# Redesigning a minibinder for a bacterial abortive phage infection protein

The target is a bacterial abortive phage infection protein: MTKYEKMDSLVENNGGYLLTSAVQEAGISRTYLMRYVRERDMERVEQGIYVSPDTLPDPLFVLQLKNAGVIYSHETALYLHGLMEREPSRIFVSVKRGYNATHLINRGIKPFFIRQDFFDTGVTAVKTAYGNEVRAYDIDRTVCDIVRRKEEMDVQVFQTAMKGYMAGNQKNLHRLMAYAKALGVDRRIRDYTEVML

The minibinder starts as: MDEEKVRILKRFLEEMKSYVGESEEFAYESIVKQYEKLKDGDLDDDEKEKIYKRVLRKMIKLLEFMIKRTPNESDRARLEAIMEALEKMLE

The predicted pose of the binder on its target:
């Protein structure tokens, strides 16, 4: 099995993307990687991340490949779950409290800092519009997040999301209430479920 | 490589630009970079044709995304017309 065959496999198994770190873990030199990139006409989309010329680069997938510690949340999670008609004007992520988010903020990304004991709760895999799998909070956790932040959101975005959530088939009210209690918004959530259900 | 094909492709790229949303800018820029390679005088006709078809396929896929999220009927119809034209150019 040649080094080029290994890199072809890495690209195919990762949606058309090739990471420098994955190539290094396979025992392949940077010299071979750069030759491969040139010969396959790969596009560099971030430092250490290349994409096949036949693949549309997916900004949410690339961002999370580069920044493994971000979870898509709030408006971005709403959009990923189909609870928001218009794409948000910026990317919304959650990170652990203490995460250095300066580089995200400089790029116009909105980070939310979450306590460590709750950061991983409700993380799920969601497909982007490009067909790639990213990590985002599940629909029930996302509703709790936006309810806690309601006063800071556009009213129409919030109301559309809540209406779509309550009418939809994907909600899990048991998980919703469990998350709501953990976030201290269980009373607010109950008010919505009693009015809208 | 037919220079008229490249000119028509550029015209459709320019028309698409006014509809590109923030989440599609990354993909749009990638398509433009591929399109710009068609201006390279060192590429032979087979290489140019390969790149030309790649640009067409990527434009069509991006249009699919844009059409799905465009609520305005007039804008959606225009995007669909561009996509149909590109599909014929790919045939």
């Amino acid at each position: 099995m040649t080094k080029y065959e290994k890199m072809d496999s890495l690209v195919e198994n990762n949606g058309g993307y090739l990471l420098t770190s994955a190539v290094q873990e396979a025992g392949i030199s940077r010299t071979y990687l750069m030759r491969y990139v040139r010969e396959r006409d790969m596009e560099r989309v971030e430092q250490g991340i290349y994409v096949s010329p036949d693949t549309l680069p997916d900004p949410l997938f690339v961002l999370q490949l580069k920044n493994a510690g971000v979870i898509y949340s709030h408006e971005t999670a709403l959009y990923l779950h189909g609870l928001m008609e218009r794409e948000p004007s910026r990317i919304f992520v959650s990170v652990k409290r203490g995460y250095n988010a300066t580089h995200l903020i400089n790029r116009g990304i909105k980070p939310f800092f979450i306590r460590q004991d709750f950061f991983d709760t409700g993380v799920t895999a969601v497909k982007t519009a490009y067909g790639n799998e990213v990590r985002a909070y599940d629909i029930d956790r996302t509703v709790c997040d936006i309810v806690r932040r309601k006063e800071e959101m556009d009213v129409q975005v919030f109301q559309t999301a809540m209406k779509g959530y309550m009418a939809g088939n994907q909600k899990n009210l048991h998980r919703l209430m469990a998350y709501a209690k953990a976030l201290g918004v269980d009373r607010r959530i109950r008010d919505y479920t009693e009015v809208m259900l | 490589m037919d220079e008229e094909k490249v000119r028509i492709l550029k015209r459709f790229l320019e028309e698409m630009k006014s509809y590109v949303g923030e989440s599609e800018e990354f993909a749009y820029e990638s398509i433009v970079k591929q399109y710009e390679k068609l201006k390279d005088g060192d590429l032979d006709d087979d290489e140019k044709e390969k790149i030309y078809k790649r640009v067409l396929r990527k434009m069509i896929k991006l249009l699919e995304f844009m059409i799905k999220r465009t609520p305005n009927e007039s804008d959606r119809a225009r995007l669909e017309a561009i996509m149909e034209a590109l599909e014929k150019m790919l045939e």

None of these binders has been made or tested, so all structures and binding effects are predictions.

## Glu22 to Asn and Glu47 to Lys

Does changing the binder's Glu22 to Asn and Glu47 to Lys leave binding unchanged? No, predicted binding rises sharply. Loop residue 22 keeps its backbone hydrogen bond to the target's Glu87 and trades contact with Ser89 for a hydrogen bond to Pro88's backbone. Position 47, in helix 3, makes no lasting contact either way. Less negative charge facing an acidic surface may help, though neither replacement can be credited alone. This variant becomes the parent sequence.

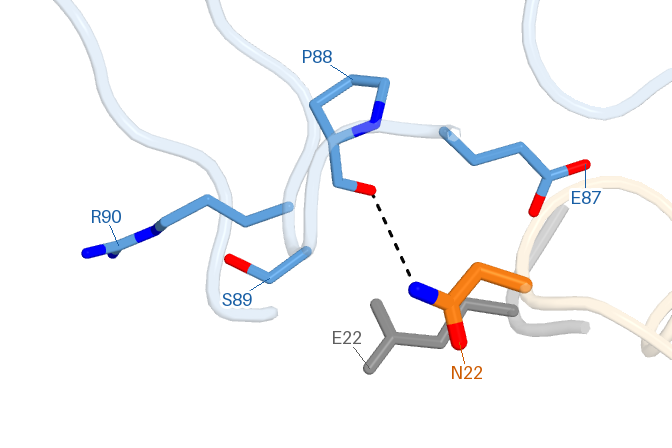
Glu22 to Asn beside target residues Glu87 to Arg90, with the old side chain gray, the new one orange and the target blue. Here and below, any dashes link polar atoms that lie close in one sampled model; the text follows the consensus of the predictions, so the two can differ.

## Ile31 to Trp

Does Ile31 to Trp hurt the binder's binding? Yes, the predicted loss is large. Both side chains reach from helix 2 to the target's Leu56, but with Trp the binder's Ala27 loses Leu56 and its Ser30 loses the target's Pro57. The bulky ring probably crowds a snug spot.

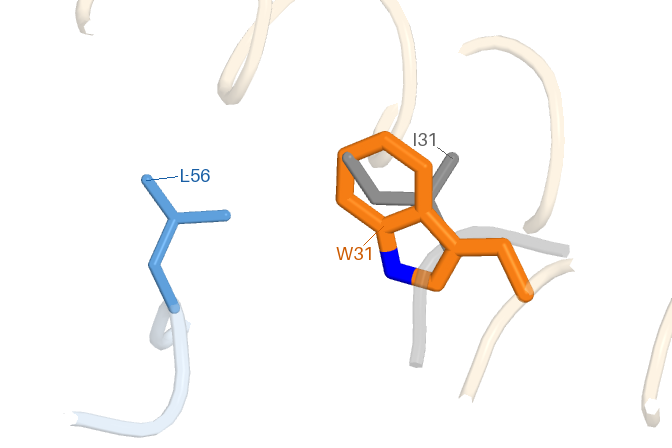
Ile31 to Trp beside the target's Leu56.

## Gly21 to Tyr and Ile31 to Phe

What happens to affinity when Gly21 to Tyr and Ile31 to Phe enter the binder? Predicted affinity falls steeply. Where the loop glycine only grazed the target's Glu87, Tyr21 hydrogen-bonds to its backbone and rests against it and Arg86. Phe31 still meets the target's Leu56, but the binder's Ser23 loses its backbone bond to the target's Tyr130. An aromatic at 31 is again suspect, though Tyr21 may contribute.

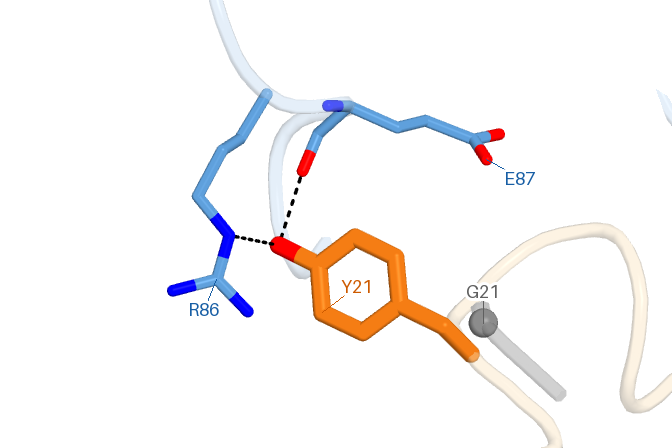
Gly21 to Tyr beside the target's Arg86 and Glu87.

## Phe26 to Met

How would binding shift if the binder took on Phe26 to Met? It is predicted to strengthen. From helix 2, Phe touches the target's Val45, Pro57, Asp58, Pro59 and Val62, while Met keeps only the prolines and Val62. A flexible side chain may fit this hydrophobic patch better than a rigid ring. Met26 joins the parent sequence.

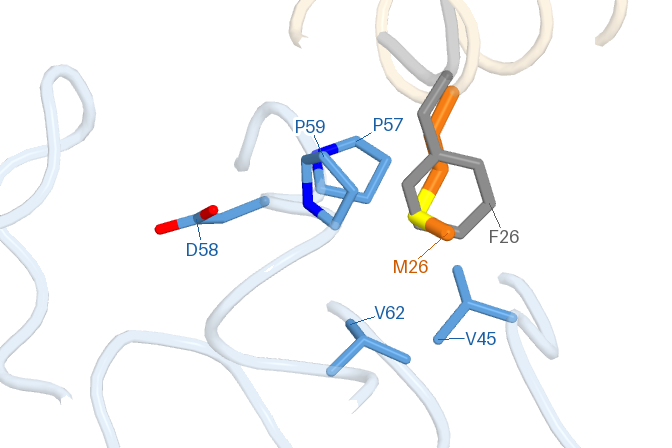
Phe26 to Met among the target's Val45, Pro57, Asp58, Pro59 and Val62.

## Gln34 to Val and Lys58 to Gln

Does changing the binder's Gln34 to Val and Lys58 to Gln leave binding unchanged? No, modelled binding drops a long way, and the binder docks differently. In helix 2, residue 34 swaps a hydrogen bond to the target's Asp41 for contact with Leu56. In helix 3, residue 58 loses its hydrogen bond to the backbone of the target's Pro53 and now only brushes Leu56 and Tyr130. Those bonds may help position the helices.

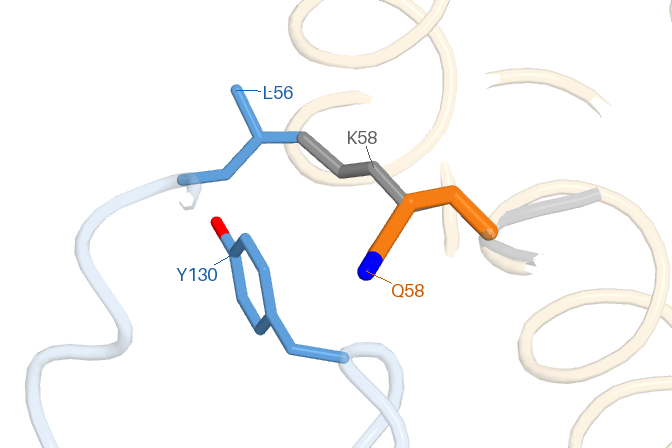
Lys58 to Gln near the target's Leu56 and Tyr130, with the old binder overlaid on the new pose.

## Gln34 to Lys and Arg69 to Trp

Do Gln34 to Lys and Arg69 to Trp hurt the binder's binding? Yes, severely, according to the prediction. Lys34 turns the hydrogen bond with the target's Asp41 into a salt bridge. In helix 3, Arg69 only skims the target's Tyr79 and Glu87, whereas Trp lies against Ala129. Meanwhile, the binder's Ala27, Ser30 and Ile31 each lose a packing partner, which may outweigh the gains.

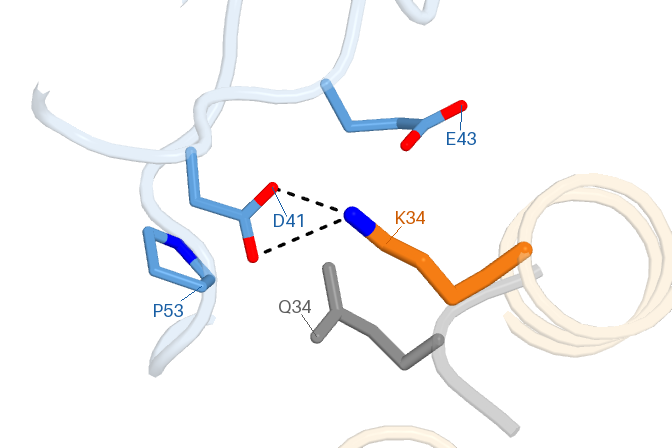
Gln34 to Lys near the target's Asp41, Glu43 and Pro53.

## Lys37 to Tyr and Arg54 to Lys

What happens to affinity when the binder receives Lys37 to Tyr and Arg54 to Lys? Computed affinity plunges. Residue 37, in helix 2, loses its salt bridge to the target's Asp41. Residue 54, in helix 3, keeps its own bridge to Asp41 but loses the target's Asp54 and Pro53. Arginine's broad charged tip may span two carboxylates better than lysine's, though either replacement could be responsible.

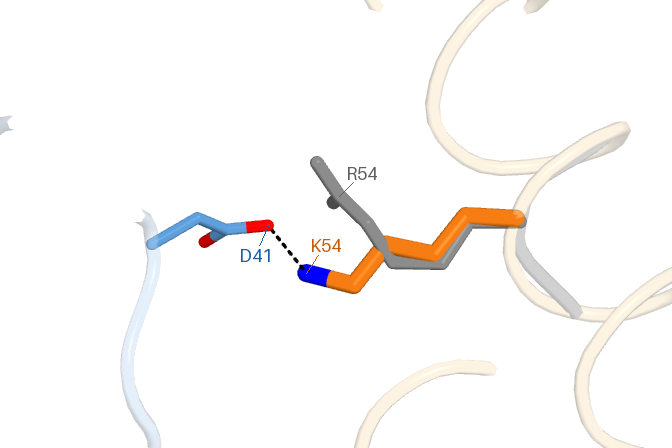
Arg54 to Lys beside the target's Asp41, with the old binder overlaid on the new pose.

## Lys61 to Arg

How would binding shift if the binder took on Lys61 to Arg? It is not expected to move much. Both helix 3 side chains lean on the target's Leu56, presumably through their similar hydrocarbon stems. The parent sequence keeps Lys61.

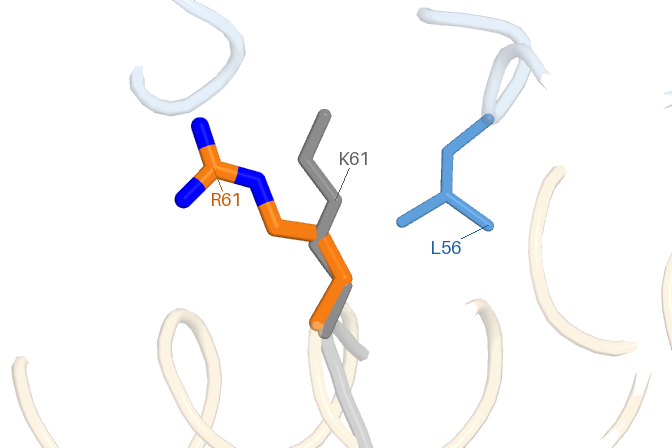
Lys61 to Arg beside the target's Leu56.

## Lys37 to Tyr and Arg69 to Phe

Does changing the binder's Lys37 to Tyr and Arg69 to Phe leave binding unchanged? No, predicted binding is much weaker. Tyr37 again gives up the target's Asp41, although the binder's Lys47 now pairs with it. Phe69 settles on the target's Ala129, as Trp did. Removing two positive charges near an acidic surface may be the cost.

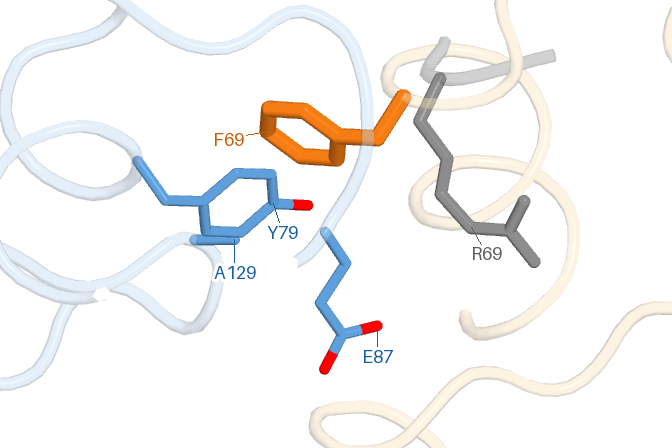
Arg69 to Phe near the target's Tyr79, Glu87 and Ala129.

## Arg69 to Asn

Does Arg69 to Asn hurt the binder's binding? Yes, modelled binding weakens. Asn69 gains a hydrogen bond to the target's Tyr79, while the binder's Asn22 loses its bond to the target's Pro88. Every replacement at 69 has removed a positive charge near the target's Glu87, so Arg may contribute electrostatically despite its faint contact.

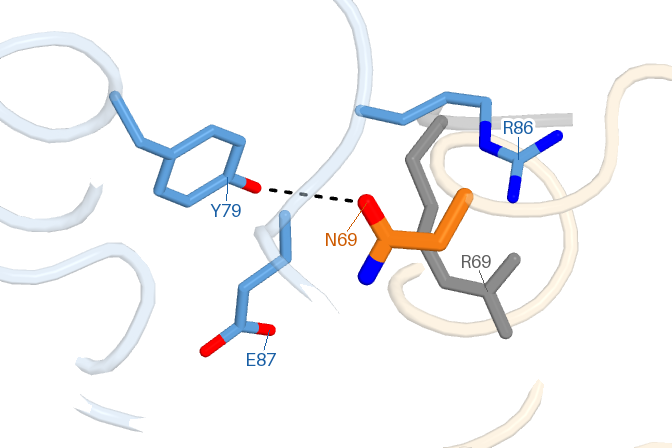
Arg69 to Asn near the target's Tyr79, Arg86 and Glu87.

## Lys37 to Gln

What happens to affinity when Lys37 to Gln is introduced into the binder? Predicted affinity holds steady. The salt bridge to the target's Asp41 disappears, and the binder's Gln34 gains a hydrogen bond to the backbone of the target's Pro53. The bridge looks dispensable, so the Tyr37 variants probably suffered from the ring or their accompanying replacements. Lys37 stays.

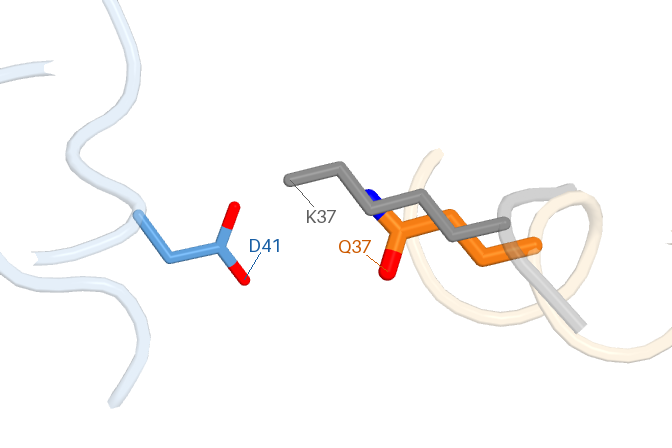
Lys37 to Gln near the target's Asp41.

## Ser23 to Leu and Phe65 to Ile

How would binding shift if the binder took on Ser23 to Leu and Phe65 to Ile? It is expected to strengthen. Loop residue 23 loses its side-chain hydrogen bond to the target's Glu87 but keeps backbone bonds to Glu87 and Tyr130, and Leu nestles among Pro59, Leu60, Tyr79, Glu87 and Ile91. In helix 3, residue 65 still touches the target's Tyr130 and exchanges Leu56 for Ala129. Either could improve the hydrophobic fit, and both enter the parent sequence.

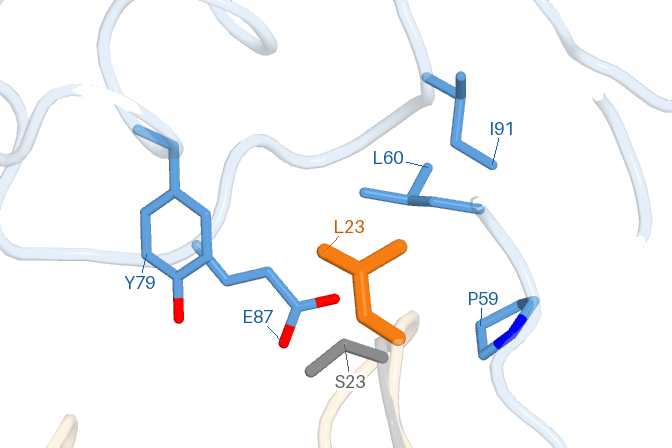
Ser23 to Leu among the target's Pro59, Leu60, Tyr79, Glu87 and Ile91.

## Leu23 to Gly

Does changing the binder's Leu23 to Gly leave binding unchanged? Yes, the prediction is about the same. All the leucine's packing vanishes, but the backbone bonds to the target's Glu87 and Tyr130 survive. The backbone seems to matter most here, hinting that Ile65 contributed to the previous gain. The parent sequence retains Leu23.

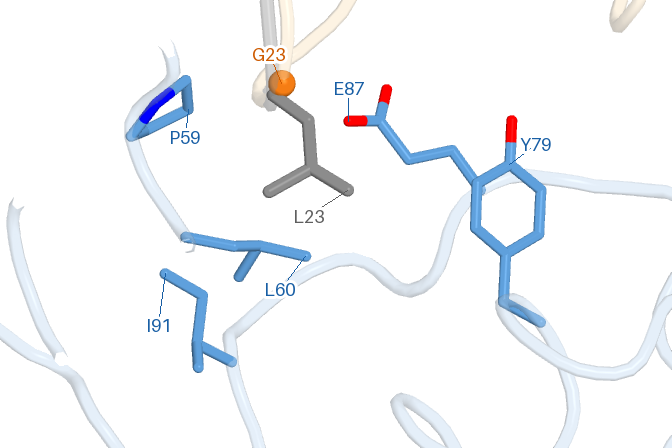
Leu23 to Gly near the target's Pro59, Leu60, Tyr79, Glu87 and Ile91.

## Glu24 to Met

Does Glu24 to Met hurt the binder's binding? No, computed binding is essentially unchanged. This loop glutamate sits near the target's similarly charged Glu87, while Met makes only glancing contact with Glu87 and Tyr130. The repulsion apparently costs little, and Glu24 stays.

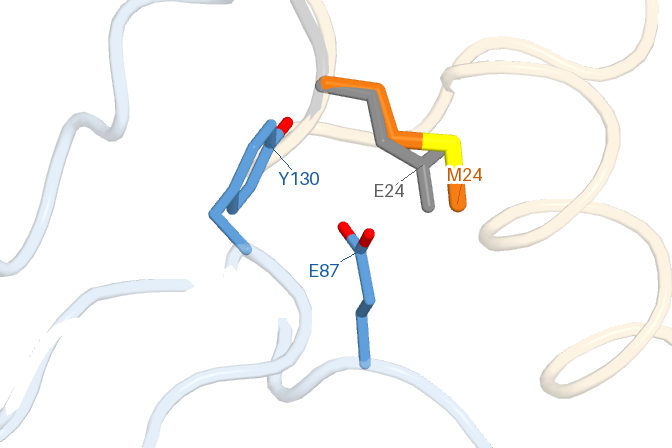
Glu24 to Met near the target's Glu87 and Tyr130.

## Asn22 to Tyr

What happens to affinity when Asn22 to Tyr is introduced into the binder? Modelled affinity stays level. Tyr keeps the backbone bond to the target's Glu87 and adds contact with Arg90 and Ile91, to no evident benefit. The parent sequence keeps Asn22.

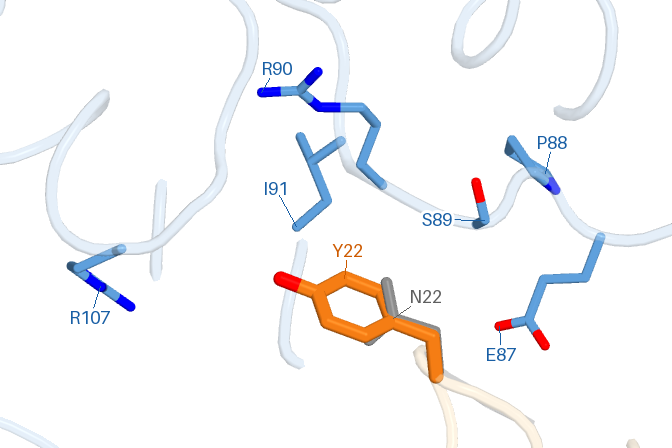
Asn22 to Tyr near target residues Glu87 to Ile91 and Arg107.

## Gly21 to Tyr and Glu24 to Pro

How would binding shift if the binder took on Gly21 to Tyr and Glu24 to Pro? It is predicted to weaken. Tyr21 finds no stable partner, and Pro24 removes the charge near the target's Glu87 but hardly reaches Tyr130. The binder's Asn22 loses its backbone bond to Glu87, and its Leu23 slips off the target's Pro59 and Leu60. Losing glycine and adding proline both restrict a backbone, so either may distort the loop.

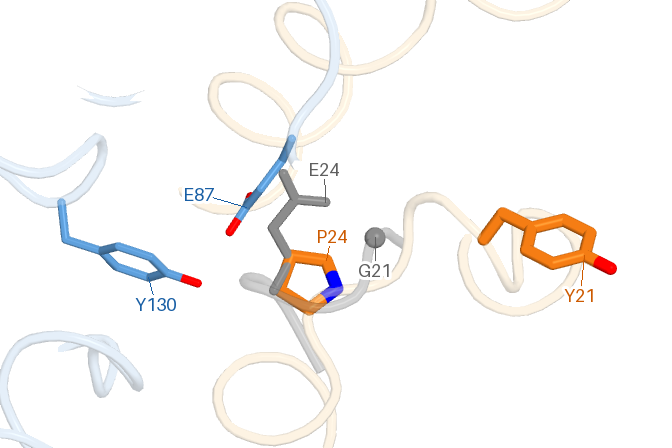
Gly21 to Tyr and Glu24 to Pro near the target's Glu87 and Tyr130.

## What this target wants

The best design carries Asn22, Leu23, Met26, Lys47 and Ile65. It is predicted to bind far better than the starting design, with a confidently modelled interface.

Its sequence is: MDEEKVRILKRFLEEMKSYVGNLEEMAYESIVKQYEKLKDGDLDDDKKEKIYKRVLRKMIKLLEIMIKRTPNESDRARLEAIMEALEKMLE

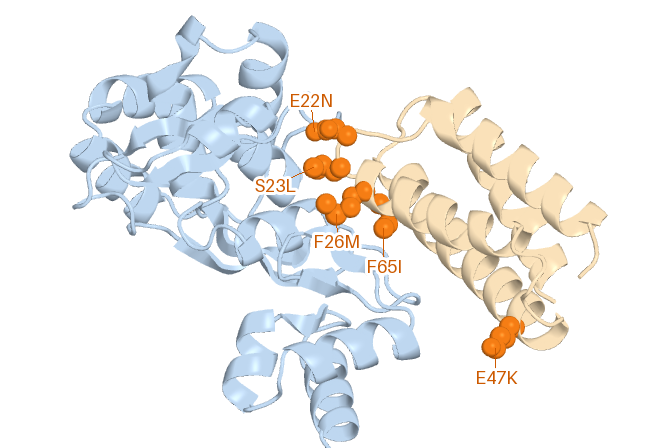
The final complex, with the target pale blue, the binder pale orange and side chains that differ from the start as orange spheres.

The predictions favor a binder loop whose backbone, at 22 and 23, hydrogen-bonds to the target's Glu87 and Tyr130. Side chains there are flexible choices: Asn or Tyr at 22, Leu or Gly at 23. Tyr21, alone untested, appears only in variants predicted to be weaker, once alongside Pro24.

For the hydrophobic center, they favor moderately sized, nonaromatic binder residues: Met26 on the target's Pro57, Pro59 and Val62, Ile31 on Leu56, and probably Ile65 on Ala129 and Tyr130. Lys or Arg serves at 61.

Around the edge, they favor keeping the binder's Arg54 by the target's Asp41 and Asp54, Lys58 by Pro53, Gln34 by Asp41 and Arg69 near Glu87, though only Arg69 was replaced on its own. The binder's Ser30 and Lys33 meet the target's Glu43 but were never varied. Aromatics at binder positions 31, 37 and 69 look best avoided, since every variant carrying one is predicted to bind far more weakly.